Side-chain replacements in a minibinder against a DUF4926 protein

The target was a DUF4926 domain-containing protein from Mycobacteriales.

Target sequence: MGGVSAMKPEEFDIVRLVRPLQDHDLPVGAEGTVVMDYTQYRPEEAPVSYEVEFTNTDHETLAVVTVREEDLQVVNRGGLSNPTPA

The binder was a helical minibinder of 92 residues.

Starting sequence: NSKKARRKARRRGLPTVEAAVEYALKSDPELRNDKEFNDSISLFLKYKSEIISLQKKIKKKPSPELKKEFKEAKSKLIEHYLKIYNIVLAAI

Computed backbone of the complex, before any changes:
């Protein structure tokens, strides 16, 4: 039940699809990392969107896709807010 | 390229750079040969590849140098993102 709240995606977050992206052969539940948050720079009429790198279980890139916020669910806050500095 | 077509495109939104480029080329096919348009697309794709690579390196081993490179590459990506949309909006 991770990520039940509608958190705003942030860069470095782990997210998953709540709808399939057929053009990229990505099913519901496909997981990826937010690479870019376009929401602060979007033109007036562009939807709220993010660049997401989707990976397989071997961490190989399956696709890098611009995805609407409404199609994403935050699974894990992956931020650089220093939870464990190395 | 009618006023009605522009209004329709604005109401539906342009969810991605790819969709915006596709719509602009329908409205003004000569953009296929426009240097500024094509350069902006190429640079956008270049910097997208760079930020992906840098993000992976940062996740593996953060460093101030990598974070600086990441910030600089994002700034460049956004510059070309905005140029593409400005050209698209002017064309439709």
């Amino acid at each position: 039940m991770g990520g039940v709240s509608a958190m705003k995606p942030e860069e470095f977050d782990i997210v998953r699809l709540v709808r399939p992206l057929q053009d990229h052969d990505l099913p519901v539940g496909a997981e990826g990392t937010v690479v870019m948050d376009y929401t602060q720079y979007r033109p007036e009429e562009a939807p709220v969107s993010y660049e997401v790198e989707f990976t397989n279980t071997d961490h190989e890139t399956l696709a890098v896709v611009t995805v609407r916020e409404e199609d994403l669910q935050v699974v894990n806050r992956g931020g650089l807010s220093n939870p464990t500095p190395a | 390229n009618s006023k009605k077509a522009r209004r329709k495109a604005r109401r539906r939104g342009l969810p991605t750079v790819e969709a915006a480029v596709e719509y602009a080329l329908k409205s003004d096919p000569e953009l296929r040969n426009d240097k500024e348009f094509n350069d902006s697309i190429s640079l956008f794709l270049k910097y997208k590849s760079e930020i992906i690579s840098l993000q992976k390196k940062i996740k593996k081993k953060p460093s101030p140098e990598l974070k600086k490179e990441f910030k600089e590459a994002k700034s460049k990506l956004i510059e070309h993102y905005l140029k593409i949309y400005n050209i698209v909006l002017a064309a439709i």

The site spanned the target's strands and neighboring loops, mixing hydrophobic residues (F12, V35, M36, V64) with acidic ones (E11, E45, E51, E53). A script made each variant from the baseline, meaning the best design so far. All structures and binding effects here were predicted by computer, and none was measured in an experiment.

The first variant changed the binder's T to S at position 16 and K to R at position 48. T16, in a loop, lay against target T66, while K48, in helix 4, touched target V64 and formed a salt bridge with E51. Judged against the starting design, the predicted hold was firmer, and this became the baseline. S16 only grazed T66, and R48 kept the lysine's partners. Arginine's broad charged group may suit E51 better, but neither replacement was tested alone.

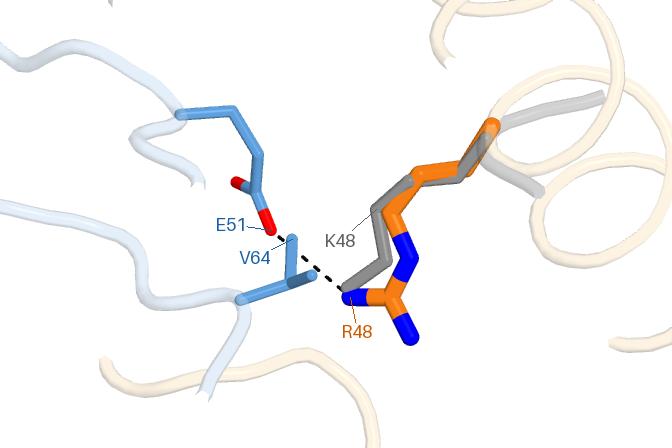
K to R at position 48 beside target E51 and V64, with the old side chain gray, the new one orange and target residues blue. Only one of the repeated predictions is pictured each time, with dashes for its possible hydrogen bonds; the text counts only contacts that most of the models share.

Next came R to F at position 12 and I to G at position 58. R12, in helix 1, brushed target R68, and I58, in helix 4, rested on target F12. Predicted binding worsened greatly, so the baseline stayed. The binder could not be placed with confidence. Glycine removes a hydrophobic side chain and tends to destabilize helices, which may have contributed.

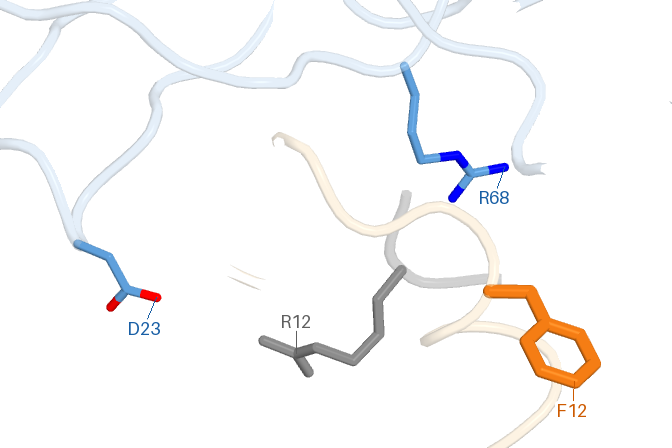
R to F at position 12, laid onto the earlier design's pose, with target D23 and R68.

In helix 5, L to V at position 77 was paired with L to V at position 82. L77 sat against target M36, while L82 hardly reached target R42. With both in place, the binder was expected to bind about as well, and neither was kept. V77 touched target M36 and Y38, and V82 had no lasting contact. A smaller hydrophobic residue apparently sufficed at position 77.

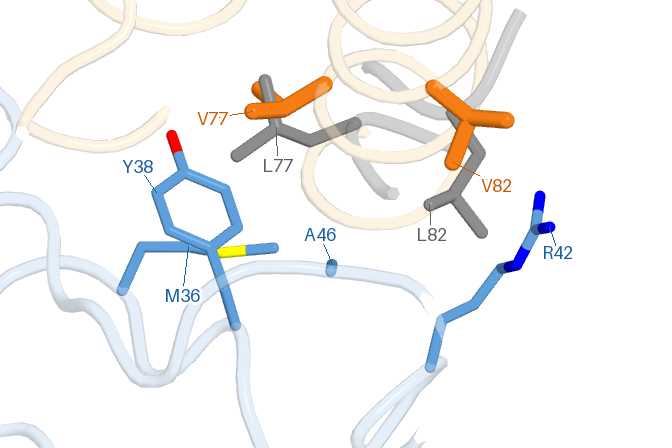
L to V at positions 77 and 82, with target M36, Y38, R42 and A46.

R to H at position 48 replaced the arginine that paired with target E51 and touched V64. Against the baseline, modelled binding was weaker, and arginine stayed. H48 touched both partners but offered E51 a hydrogen bond in place of the salt bridge. Histidine is mostly neutral, so lost charge pairing probably outweighed a hydrogen bond gained between binder K56 and target T61.

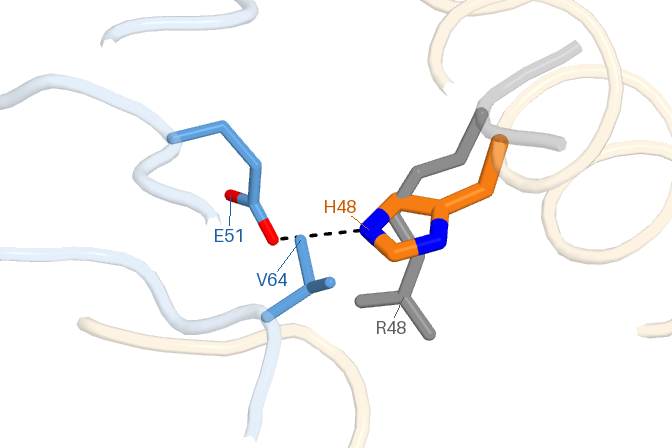
R to H at position 48, with target E51 and V64.

Another variant combined R to F at position 48 with F to L at position 70. R48 engaged target E51 and V64, and F70, in helix 5, leaned on target F12. Computed affinity was far lower, and the pair was dropped. No reliable pose emerged. Phenylalanine cannot form a salt bridge and leucine lacks an aromatic ring, so either could have been responsible.

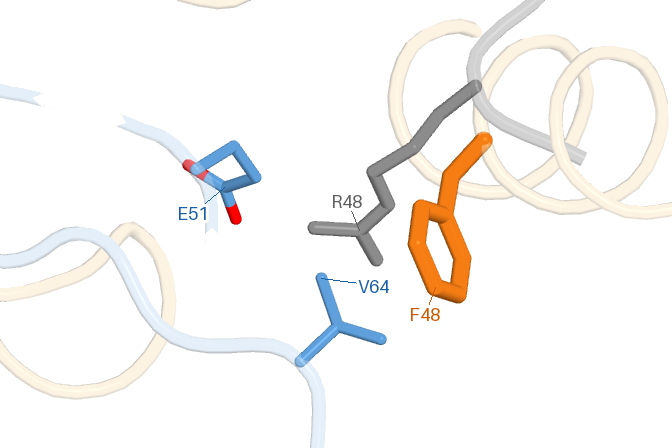
R to F at position 48, with target E51 and V64.

F to Y at position 44 and L to K at position 82 altered residues that only skimmed target Y38 and R42, respectively. Predicted binding went down sharply, leaving the baseline unchanged. The variant's placement was uncertain, and such light original contacts did not explain so large a loss.

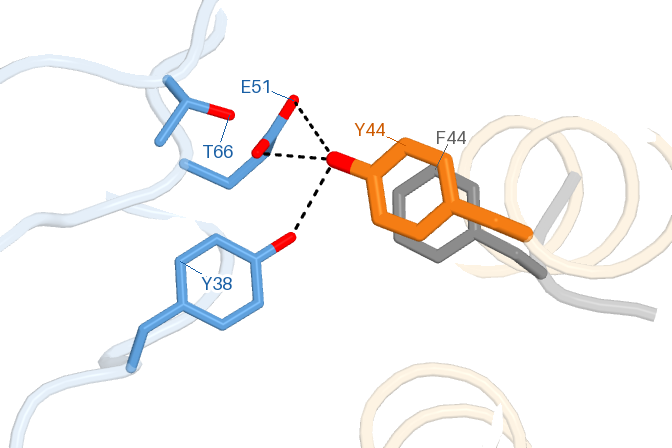
F to Y at position 44, with target Y38, E51 and T66.

G to Q at position 13 came with K to Y at position 56. G13 brushed target R68, and K56, in helix 4, formed a salt bridge with target E53. The modelled hold was neither clearly firmer nor looser than the baseline's, and the pair was not adopted. Neither new residue made steady contact, suggesting that this salt bridge was dispensable here.

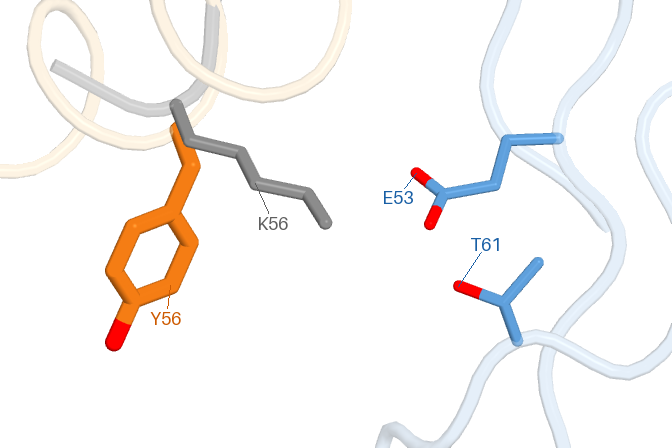
K to Y at position 56, with target E53 and T61.

F to Y at position 70 added a hydroxyl to the ring resting on target F12. Predicted binding improved, and Y70 joined the baseline. It kept the F12 contact and formed a hydrogen bond with target E11. As this was the only replacement, the gain likely came from reaching a polar partner while preserving aromatic packing.

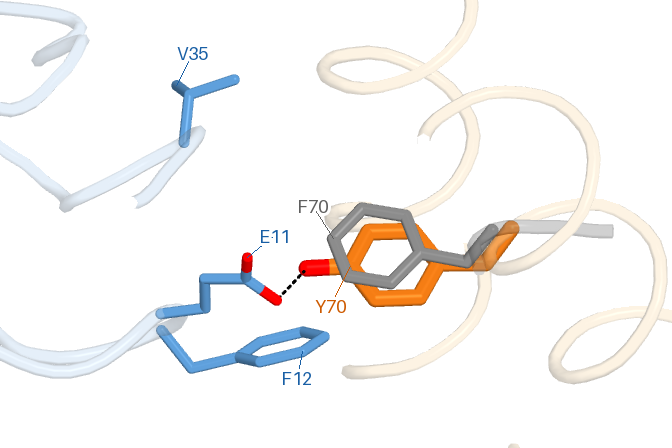
F to Y at position 70, with target E11, F12 and V35.

The next pair was K to R at position 56 and L to E at position 82. K56 paired with target E53, while L82 now grazed target Y41. With these in place, the binder was expected to bind better, and both were carried forward. R56 kept the salt bridge and hydrogen-bonded to target T61, E82 remained peripheral, and binder Y81 gained contact with target R42. Arginine's ability to serve two partners may have helped, though its share could not be isolated.

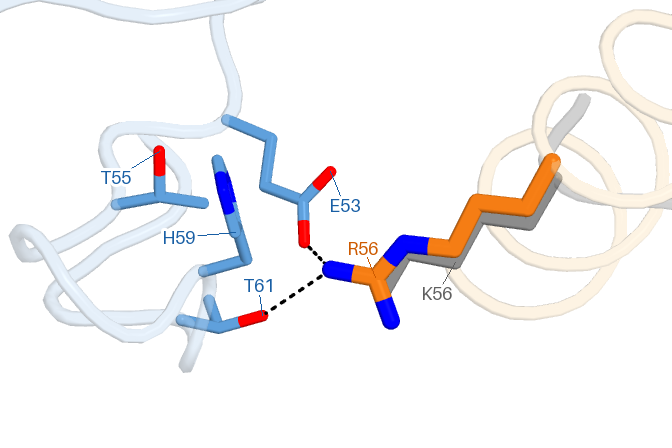
K to R at position 56, with target E53, T55, H59 and T61.

R to Y at position 48 accompanied I to N at position 52. R48 contacted target E51 and V64, and I52, one helical turn away, lay across target V35 and V64. Against the baseline, computed binding was much weaker, and both were discarded. There was no trustworthy pose to inspect. Removing a charge pair while putting a polar amide beside two valines plausibly carried a double cost.

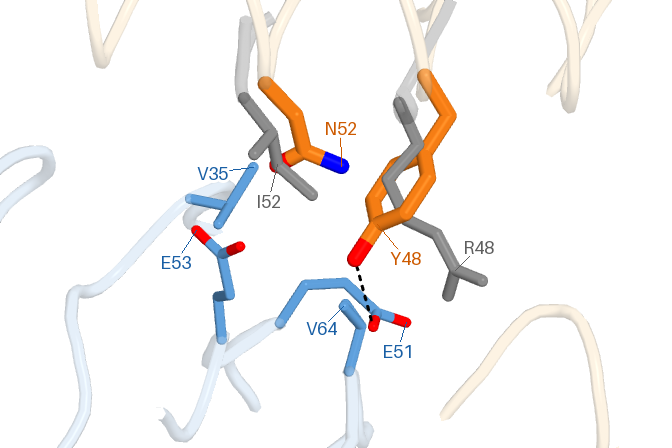
R to Y at position 48 and I to N at position 52, with target V35, E51, E53 and V64.

P to H at position 15 and Y to F at position 85 changed a loop residue touching target P47 and a helix 5 residue touching target P43. Predicted affinity was higher, making this the baseline. H15 kept P47, added contact with target R68 and made a backbone hydrogen bond to target S49, while F85 stayed on P43. Replacing proline frees the backbone and supplies an amide hydrogen, which may have helped, although F85 could also have contributed.

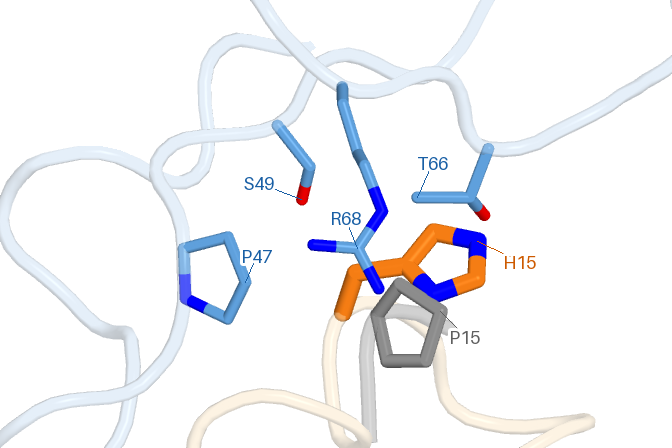
P to H at position 15, with target P47, S49, T66 and R68.

Then came I to L at position 52 and E to D at position 82. I52 covered target V35 and V64, and E82 scarcely met target Y41. Modelled binding fell steeply, so neither was kept. L52 touched both valines plus target E53, and D82 brushed target R42 and P43. Binder Y70 gained a hydrogen bond to the backbone of target V35, but binder K8, R11 and R56 lost their respective contacts with target E45, E44 and H59. Leucine's different branching may have shifted the fit, though the aspartate could not be ruled out.

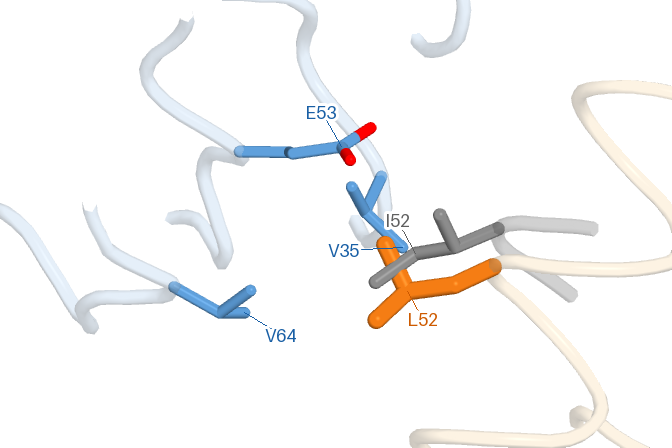
I to L at position 52, with target V35, E53 and V64.

R to H at position 48 returned alongside Y to W at position 81. R48 met target E51 and V64, while Y81 lay against target Y38, Y41 and R42. The predicted hold was far looser, and the baseline stood. H48 again traded the salt bridge for a hydrogen bond, and W81 lost Y41. Some contacts formed elsewhere, but binder R7 and K8 let go of target E45, and binder F44 left Y38. Histidine had already been unfavorable alone, and the bulkier tryptophan may have compounded that.

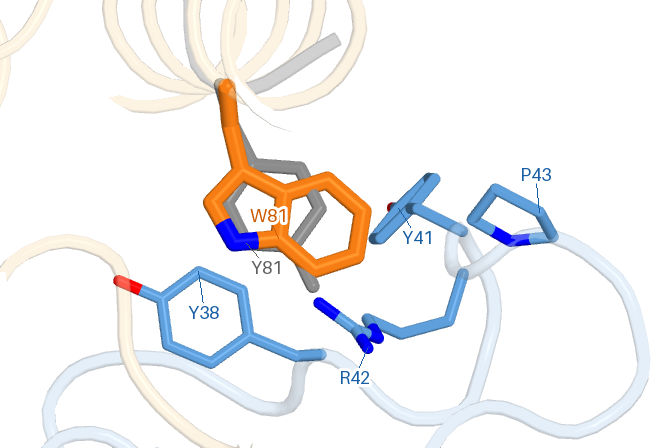
Y to W at position 81, with target Y38, Y41, R42 and P43.

R to N at position 48 was combined with Y to I at position 70. The arginine contacted target E51 and V64, and the tyrosine target E11 and F12. Computed binding worsened greatly, and the variant was set aside. N48 had only a hydrogen bond to E51, and I70 had no stable partner. Weakening both regions probably outweighed gains elsewhere, such as a hydrogen bond from binder K59 to target T33.

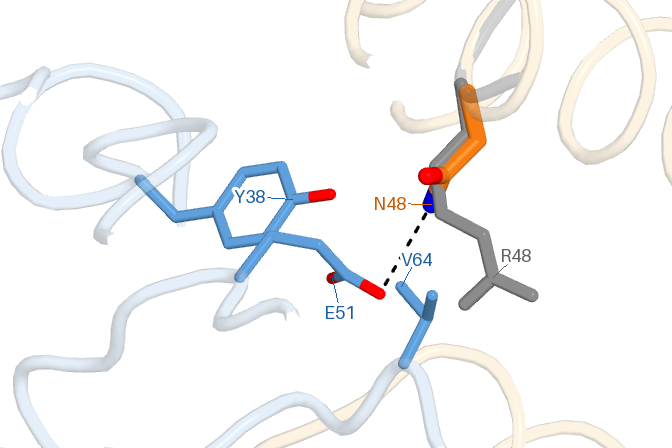
R to N at position 48, with target Y38, E51 and V64.

S to T at position 16 came with Q to M at position 55. S16 touched target T66, while Q55 touched target F12 and hydrogen-bonded to the backbone of V34. This variant was expected to bind far worse and was not retained. T16 stayed on T66, and M55 lay against target F12 and V35 without the hydrogen bond. New hydrogen bonds appeared elsewhere, but helix 1 lost contacts with target E44, E45 and R68. Glutamine's amide may have helped align the binder on the strand, though the two replacements were not separated.

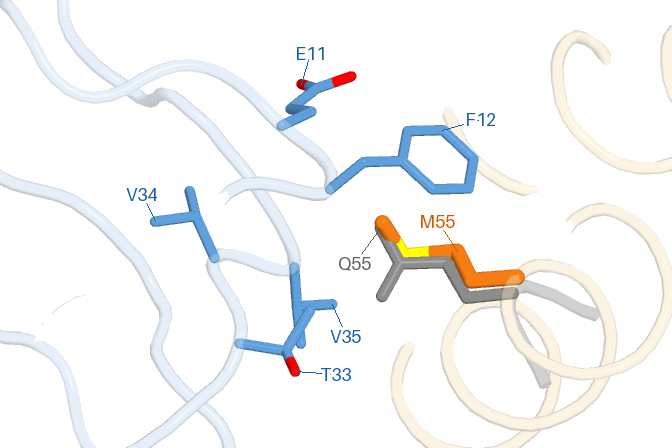
Q to M at position 55, with target E11, F12, T33, V34 and V35.

R to K at position 11 was paired with L to F at position 14. R11 touched target E45 and hydrogen-bonded to the backbone of E44, while L14 grazed target A46 and P47. Against the baseline, predicted binding was weaker, and both were dropped. F14 remained marginal, K11 made no persistent contact, and binder R7, K8 and R12 also lost interactions. The arginine may have steadied helix 1 against the target.

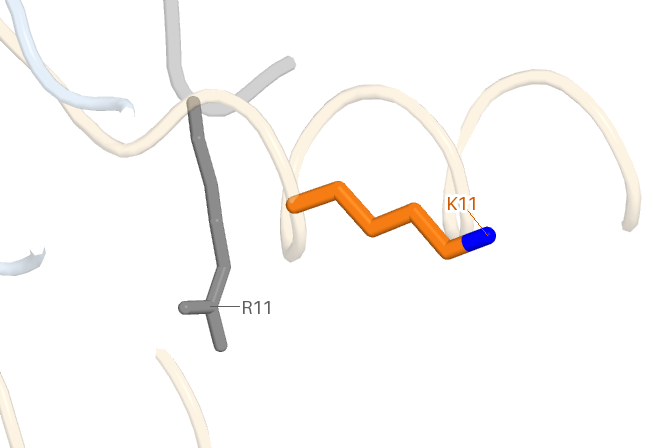
R to K at position 11, with the old binder laid onto the new pose.

The best design overall carried H15, S16, R48, R56, Y70, E82 and F85. It was predicted to bind far better than the start, with a confidently modelled interface.

Final sequence: NSKKARRKARRRGLHSVEAAVEYALKSDPELRNDKEFNDSISLFLKYRSEIISLQRKIKKKPSPELKKEYKEAKSKLIEHYEKIFNIVLAAI

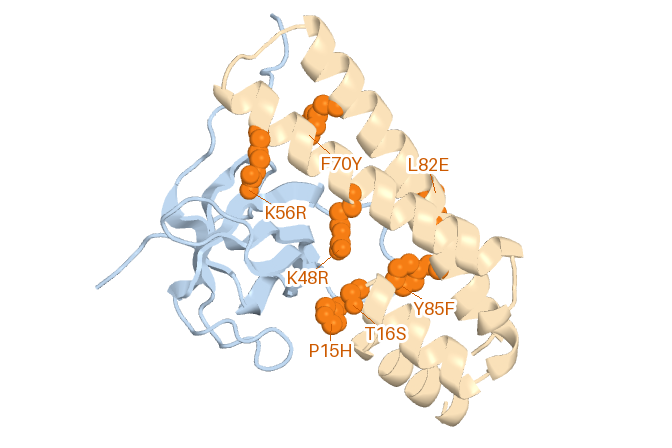
The final complex, with the target pale blue, the binder pale orange and side chains that differ from the start as orange spheres.

The predictions favored a binder that covered the target's hydrophobic strands and met the nearby acids with positive charges. On helix 4, that meant I51 and I52 over target V35, I58 on target F12, Q55 bonding to the backbone of target V34, and arginines at positions 48 and 56 facing target E51 and E53. On helix 5, it meant Y70 spanning target F12 and E11, K74 paired with E11, hydrophobic residues at positions 77 and 78 over target M36, and aromatic Y81 and F85 along the target's Y38 to P43 loop. Binder R7 and R11 engaged target E45, while binder H15 reached target S49 through its backbone.

The predictions disfavored uncharged residues at position 48, although only histidine was tried alone. Paired replacements gave less direct warnings against reshaping I52, removing the amide of Q55 or the ring at position 70, putting glycine at position 58, enlarging F44 or Y81, and shortening R11. Even chemically similar replacements sometimes came with large predicted losses, so side-chain shape and hydrogen bonding appeared to matter alongside charge and hydrophobicity.